Designing a minibinder for a DUF3194 domain-containing protein

The binder covers an exposed strand edge and the neighboring helices of its target, a DUF3194 domain-containing protein from the TACK group of archaea. The first strand of the 64-residue binder pairs with that edge through backbone hydrogen bonds.

Target sequence: MSLVNPYLKVKLVVELGFPELTTKQIESLCSTAENAARKYILSKVSNKYIDRLDISVEADGSKPVNVTIEIDLILACQTKNVDAEALVKEAVNEAHKTTENFLRKIK

Starting binder: MDLKFFLKLLKKKGRLRRRMSIKYYQDEDGDLYALIGPGIIEFTDEDGNTYVYIKKEEKLIKLN

Backbone model:
């Protein structure tokens, strides 16, 4: 039964709770989110200016699914027109957006 | 080492670390609800309307 009232939908979903992911789905989710974050960063900064780029994606397949994305970025030098703080924030957001799309598809 | 000088060196290297965790609930229709803070849930319906639900105030806010 589909609820039209968004207030009732959010209250009900918290009580009933999905999804539950298989190990294979967790591996695919983490790989997809990591690639999205990496691709976003490399679209803005050439690899030769990156001293370190570590991306960690963890997903707990319990109800609810807890997705943690961590990016550790070290640039070789502070180049002009590169806001490293905004870049990392945007990349984390892009990876979470990718995670949301992934979760919607496995329904 | 002078703290101001040390901080200046850190800025020149452009180091940043960011960690963000989101808990996702999903209903039977596949719609996602993101727990973005204590008692704060963000979700978007199929028509593209985005809402924030604040549990402590029992308040639903439409963002768009």
């Amino acid at each position: 039964m589909s609820l039209v009232n968004p207030y009732l939908k959010v209250k009900l979903v918290v009580e009933l709770g999905f999804p539950e992911l298989t190990t294979k789905q967790i591996e695919s989710l983490c790989s997809t989110a990591e690639n999205a974050a990496r691709k976003y960063i490399l679209s803005k900064v050439s690899n030769k200016y990156i001293d370190r780029l570590d991306i960690s994606v963890e997903a707990d397949g319990s109800k609810p699914v807890n997705v943690t994305i961590e990016i550790d970025l070290i640039l070789a030098c502070q180049t002009k027109n590169v806001d490293a703080e905004a870049l990392v924030k945007e990349a984390v957001n892009e990876a979470h957006k990718t995670t949301e799309n992934f979760l919607r598809k496995i329904k | 080492m002078d703290l101001k000088f040390f901080l200046k060196l850190l800025k020149k290297k452009g180091r940043l670390r960011r960690r963000m965790s989101i808990k996702y609930y999903q209903d039977e229709d596949g719609d996602l609800y993101a727990l973005i803070g204590p008692g704060i849930i963000e979700f978007t319906d199929e028509d593209g309307n985005t809402y924030v639900y604040i549990k402590k105030e029992e308040k639903l806010i439409k963002l768009n």

All structures and mutation effects here come from computer prediction, not measurement. Each step mutates the incumbent, the best design so far, and is compared with it. Mutated residues are always the binder's, and the residues they touch are the target's.

Step 1. Ser21, in the first strand, hydrogen-bonds to target Thr68. What happens with valine in place of Ser21?

Result: The mutation is predicted to be severely damaging, and no reliable binding arrangement emerges. The lost hydroxyl or an awkward fit of valine's branched side chain could be responsible.

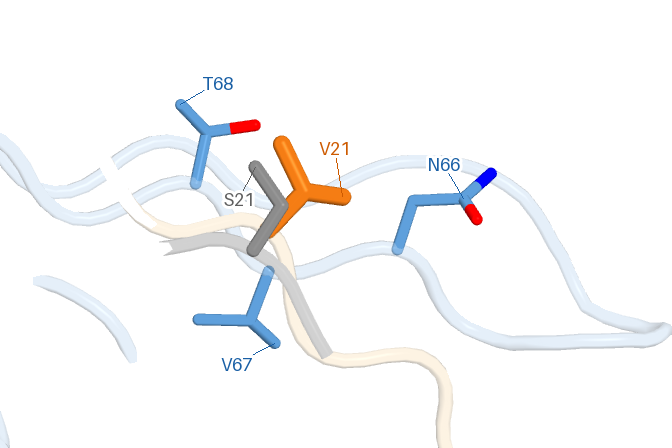
Valine (orange) in place of Ser21 (gray), with target Asn66, Val67 and Thr68 (blue). Throughout, dashed lines are the polar contacts of just the one model drawn; the discussion ignores those that don't recur across predictions.

Step 2. Gln26 touches target Phe18 and Pro19 and hydrogen-bonds to the Leu103 backbone. How does glutamate in place of Gln26 fare?

Result: The calculation disfavors it. Glutamate gains a backbone bond with Gly17 and contact with Lys107 but loses the Leu103 bond, probably because its carboxylate cannot donate a hydrogen.

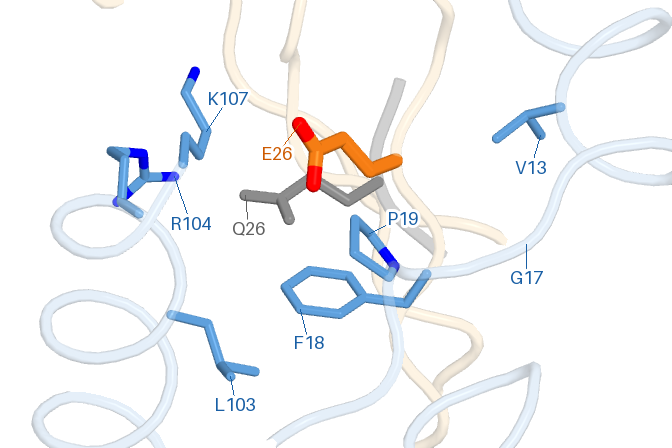
Glutamate in place of Gln26, with target Gly17, Phe18, Pro19, Leu103 and Lys107.

Step 3. Phe43, in the third strand, rests against target Pro6 and Val10. What about methionine in place of Phe43?

Result: It is predicted to be tolerated, and the incumbent stays. Methionine makes no lasting contact, so the ring may be dispensable, or shifts elsewhere may compensate.

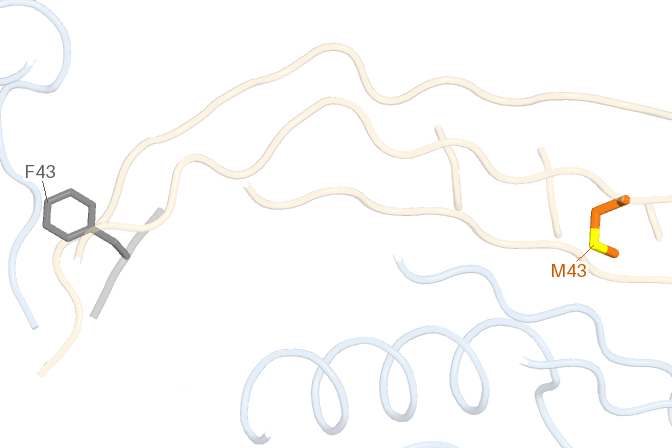
Methionine in place of Phe43, with the old binder overlaid on the new pose.

Step 4. Lys23 lies against target Pro64 and Asn66. What does histidine in place of Lys23 do?

Result: It is predicted to destabilize the complex greatly, leaving the binder's placement uncertain. A rigid, polar ring may fit this spot poorly.

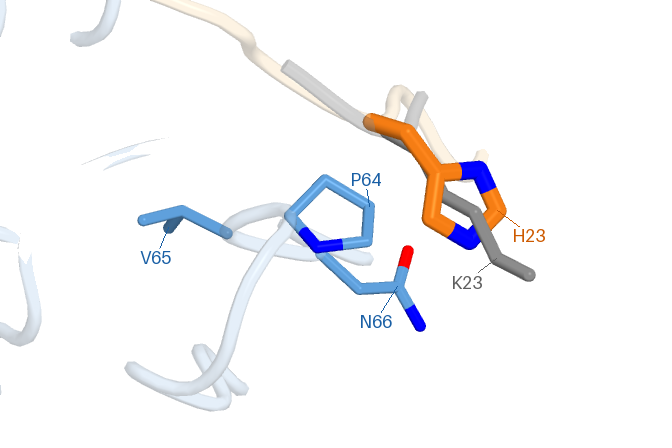
Histidine in place of Lys23, with target Pro64, Val65 and Asn66.

Step 5. Arg15, early in the first strand, forms a salt bridge with target Asp72 and touches Ile74. What follows from alanine in place of Arg15?

Result: This is predicted to be damaging, and the complex cannot be modelled reliably. The likely cause is that a methyl group cannot supply the charge pair.

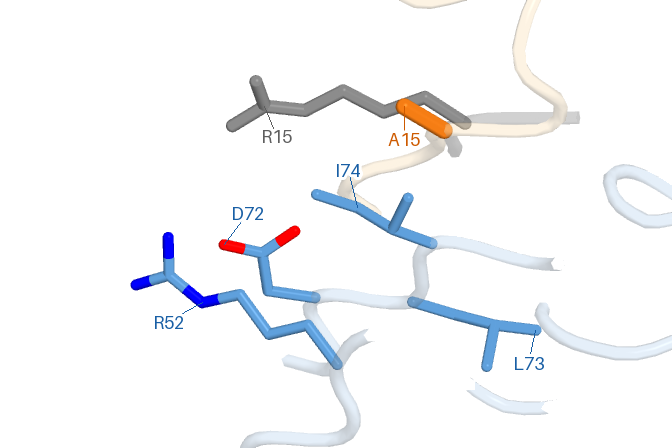
Alanine in place of Arg15, with target Arg52, Asp72 and Ile74.

Step 6. Leu63, in the binder's tail, has no persistent target contact. How does phenylalanine in place of Leu63 compare?

Result: The calculation strongly favors it, and it becomes the incumbent. Phe63 lies against target Glu100 and Arg104, with a backbone hydrogen bond to the latter. Elsewhere, binder Arg18 gains a salt bridge with target Glu85. The broad ring plausibly anchors the tail on the helix.

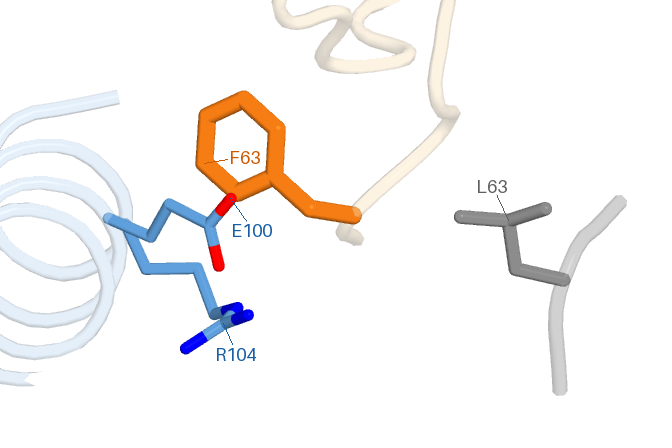
Phenylalanine in place of Leu63, with target Glu100 and Arg104 and the old binder overlaid on the new pose.

Step 7. Tyr25, late in the first strand, now touches target Pro64. What is the effect of aspartate in place of Tyr25?

Result: Severe damage is predicted, with no dependable model of the complex. A short, negative side chain may suit neither the strand nor its largely nonpolar surroundings.

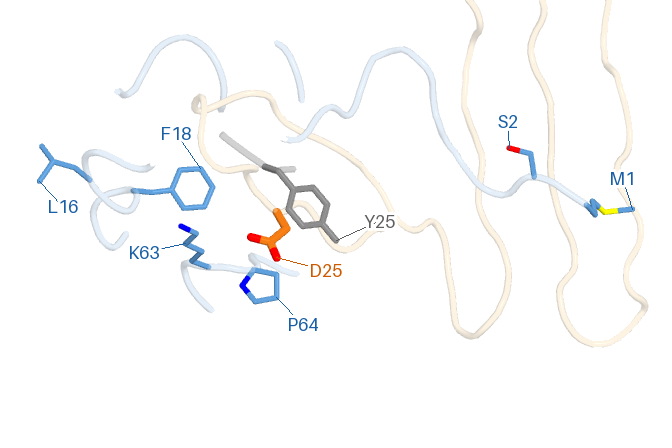
Aspartate in place of Tyr25, with target Leu16, Phe18, Lys63 and Pro64.

Step 8. Ser21 still hydrogen-bonds to target Thr68. What happens with phenylalanine in place of Ser21?

Result: The mutation is predicted to be advantageous and is carried forward. The ring rests on Thr68, and binder Tyr25 regains target Val13 and Val14. The hydroxyl thus seems unnecessary, and valine's trouble in step 1 more likely lies in its shape.

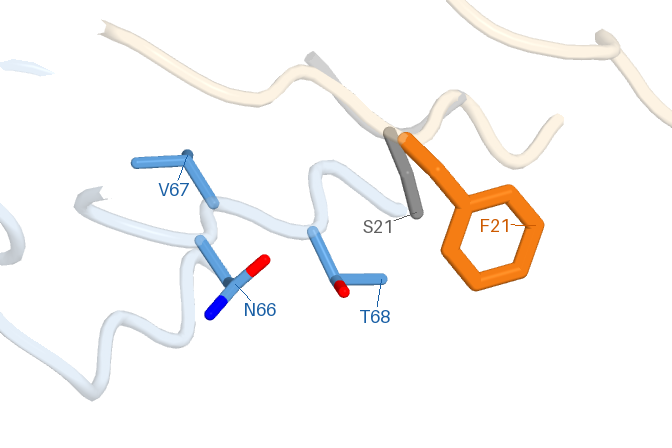
Phenylalanine in place of Ser21, with target Asn66, Val67 and Thr68.

Step 9. Arg18 pairs with the backbone of target Ile71, bridges to Glu85 and touches Val88 and Lys89. What about alanine in place of Arg18?

Result: It is strongly disfavored by the calculation. Alanine keeps the backbone bond and Val88 but reaches neither Glu85 nor Lys89, suggesting that arginine's length and charge matter.

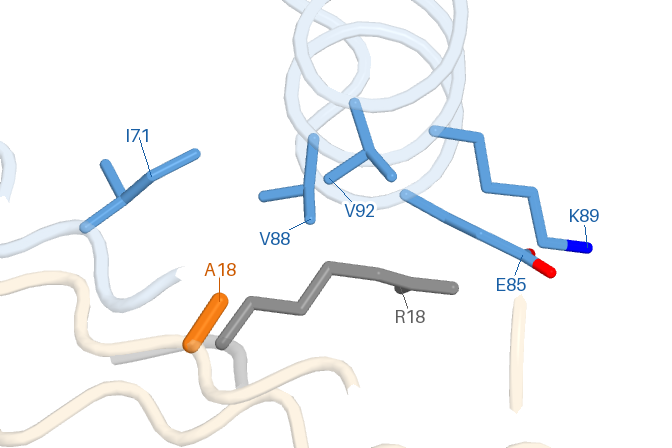
Alanine in place of Arg18, with target Ile71, Glu85, Val88 and Lys89.

Step 10. Phe63 covers target Glu100, Leu103 and Arg104. How does lysine in place of Phe63 fare?

Result: It is predicted to destabilize the complex. Lysine forms a salt bridge with Glu100 but lets go of Leu103 and Arg104. An exposed charge pair apparently cannot replace the ring's coverage.

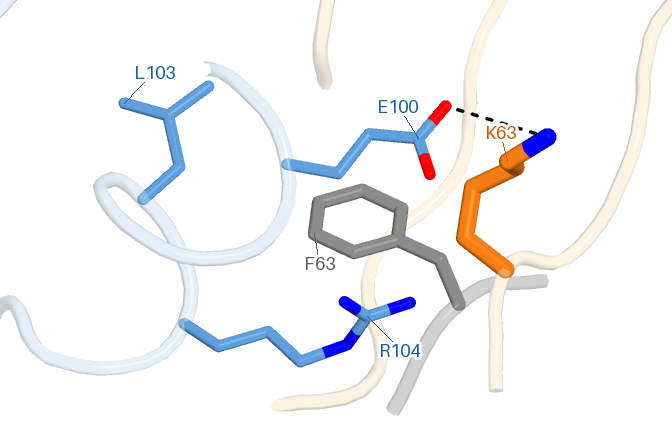
Lysine in place of Phe63, with target Glu100, Leu103 and Arg104.

Step 11. Arg18 reaches target Glu85, Val88 and Lys89. What does isoleucine in place of Arg18 do?

Result: The calculation heavily disfavors it and finds no convincing placement for the binder. Nonpolar bulk seems a poor substitute for a long, positive side chain.

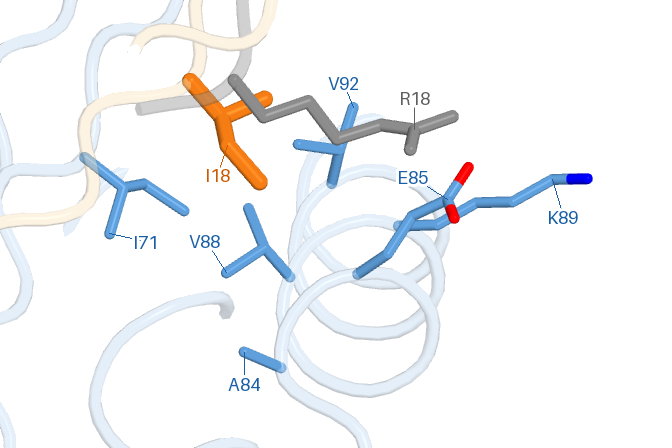
Isoleucine in place of Arg18, with target Glu85, Val88, Lys89 and Val92.

Step 12. Tyr33, in the second strand, leans on target Lys9 and Val13. What follows from valine in place of Tyr33?

Result: A large destabilization is predicted. Valine loses touch with the target, probably being too short, and binder Lys62 comes near the similarly charged target Lys9.

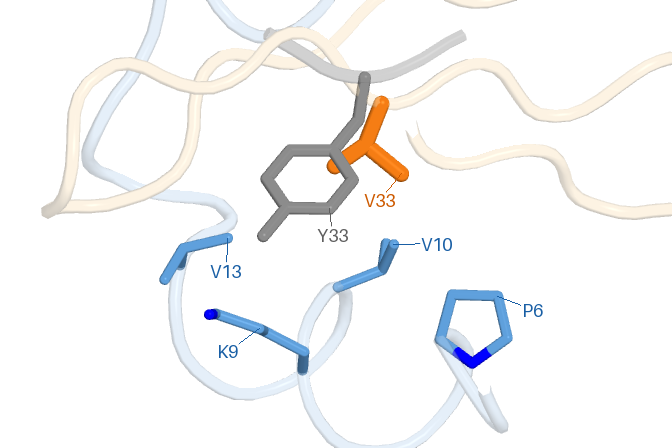
Valine in place of Tyr33, with target Lys9, Val10 and Val13.

Step 13. Phe63 contacts target Glu100, Leu103 and Arg104. With binder Phe21 present, how does leucine in place of Phe63 compare?

Result: The reversion is predicted to be highly damaging. Leucine touches His96 and Glu100 and keeps the backbone bond to Arg104, but no longer lies against Leu103 or Arg104. As with lysine, that lost coverage is the likely cost.

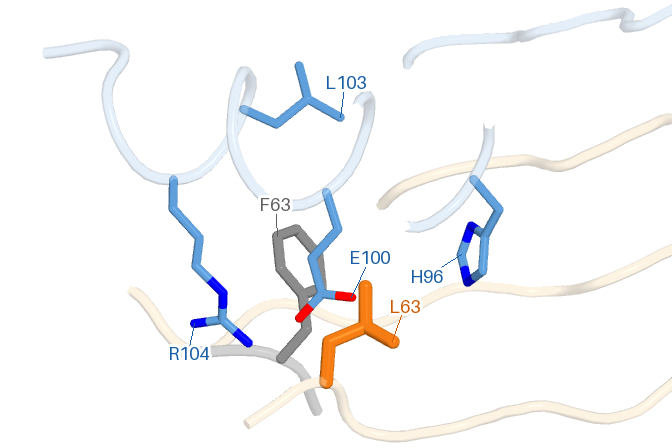
Leucine in place of Phe63, with target His96, Glu100, Leu103 and Arg104.

Step 14. Tyr25 touches target Val13, Val14 and Pro64. What happens with lysine in place of Tyr25?

Result: Lysine is predicted to be tolerated, but is not kept. It only grazes Phe18 and Pro64, so aspartate's penalty probably reflects its own chemistry more than the missing ring.

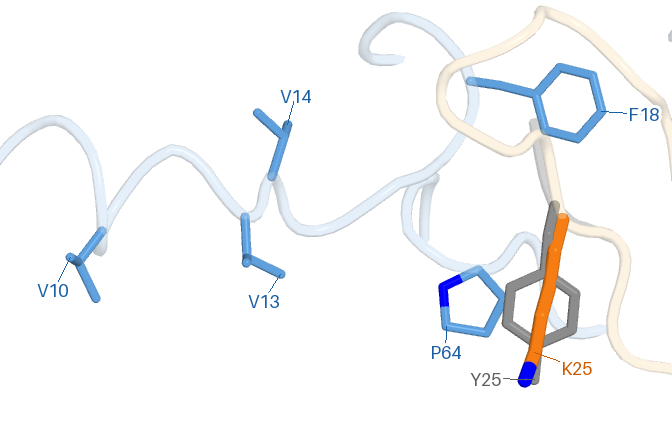
Lysine in place of Tyr25, with target Val13, Val14, Phe18 and Pro64.

Step 15. Tyr24 pairs with the backbone of target Val65, sits among Val67, Thr99 and Leu103, and hydrogen-bonds to His96. What about valine in place of Tyr24?

Result: It is sharply disfavored by the calculation, which yields no trustworthy complex. Valine presumably cannot fill the space between the target's strand and helix or bond to His96.

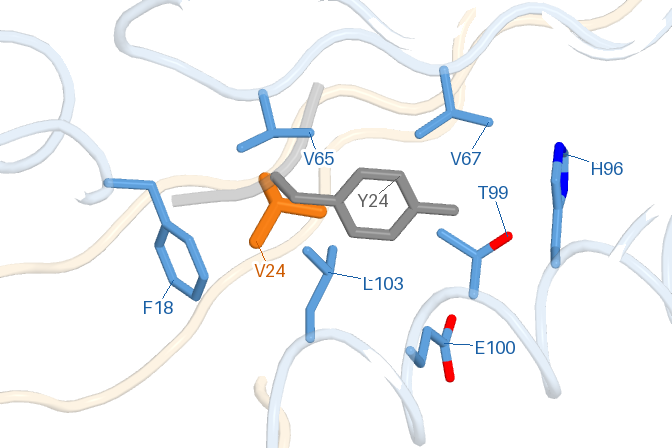
Valine in place of Tyr24, with target Val67, His96, Thr99 and Leu103.

Step 16. Gly37 sits in a loop without lasting target contact. What does glutamine in place of Gly37 do?

Result: It is favored by the calculation and joins the incumbent. Glutamine makes no lasting contact either, while binder Met20 takes over from binder Ile22 against target His96. The contacts do not explain the gain.

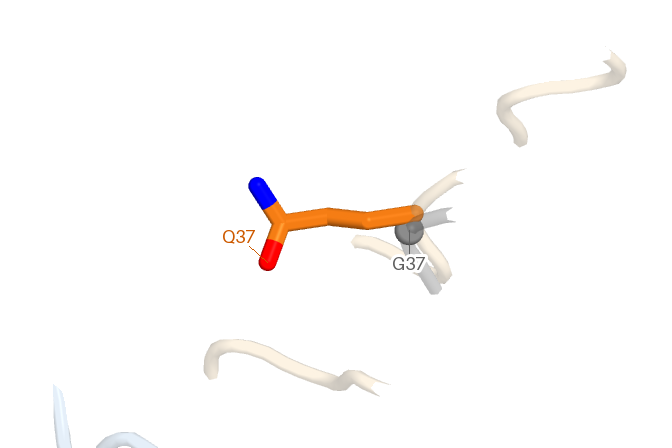
Glutamine in place of Gly37, with no target residue near enough to draw.

Step 17. Lys23 touches target Pro64 and hydrogen-bonds to Asn66. How does isoleucine in place of Lys23 fare?

Result: The change is predicted to be neutral, so lysine stays. Isoleucine keeps Pro64 without the Asn66 bond. Neither that bond nor the charge appears essential, which points to histidine's ring as the problem in step 4.

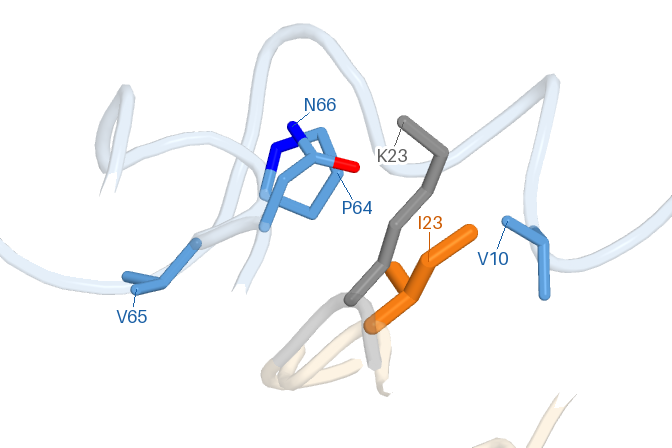
Isoleucine in place of Lys23, with target Pro64 and Asn66.

Step 18. Arg18 bridges to target Glu85 and now touches Val88, Lys89 and Val92. What follows from valine in place of Arg18?

Result: Valine is predicted to be damaging. It retains only the Ile71 backbone bond and the Val88 contact. Alanine, isoleucine and valine all lack arginine's charge and reach, a likely shared cause.

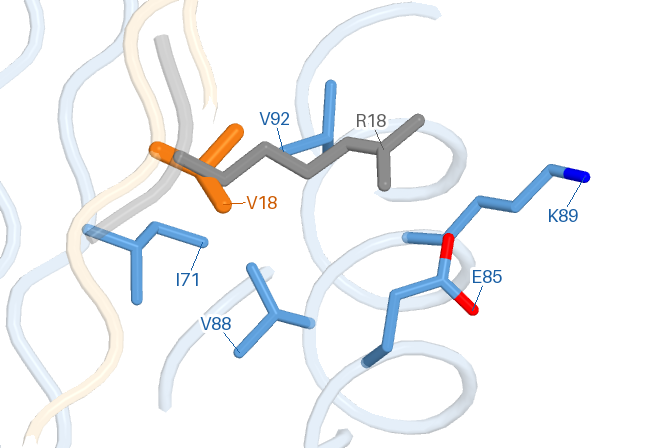
Valine in place of Arg18, with target Ile71, Glu85, Val88, Lys89 and Val92.

Step 19. Tyr25 rests on target Val10, Val13 and Pro64. What is the effect of phenylalanine in place of Tyr25?

Result: It is predicted to be tolerated, leaving the incumbent unchanged. The ring keeps Val13 and Pro64, so the hydroxyl seems to add little.

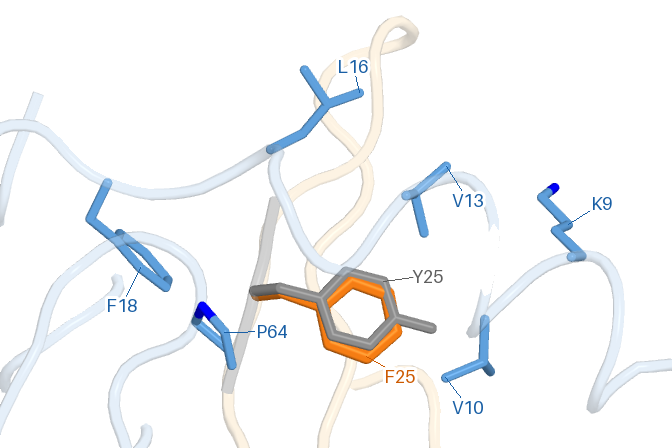
Phenylalanine in place of Tyr25, with target Val10, Val13 and Pro64.

The best design carries phenylalanine in place of both Ser21 and Leu63, and glutamine in place of Gly37. The calculation strongly favors it over the start and models its interface confidently.

Final binder: MDLKFFLKLLKKKGRLRRRMFIKYYQDEDGDLYALIQPGIIEFTDEDGNTYVYIKKEEKLIKFN

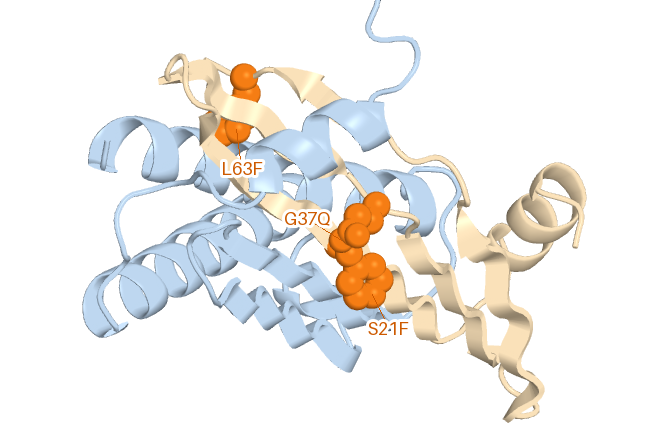
The final complex, with the target pale blue, the binder pale orange and the mutated side chains as orange spheres.

Against this target, the predictions favor a binder strand that pairs with the edge from target Val65 to Leu73 and carries arginines at 15 and 18, facing target Asp72 and Glu85. They also favor aromatic rings at binder position 21 over target Thr68, at 24 between strand and helix, at 33 near target Lys9, and at 63 against target Glu100 and Arg104. Glutamine is preferred to glycine at 37, for unclear reasons.

There is more freedom at binder position 23, which accepts isoleucine, at 25, which accepts lysine or phenylalanine, and at 43, which accepts methionine. The predictions argue against shorter nonpolar residues at 15 and 18, valine at 21, 24 or 33, histidine at 23, acidic residues at 25 or 26, and leucine or lysine at 63.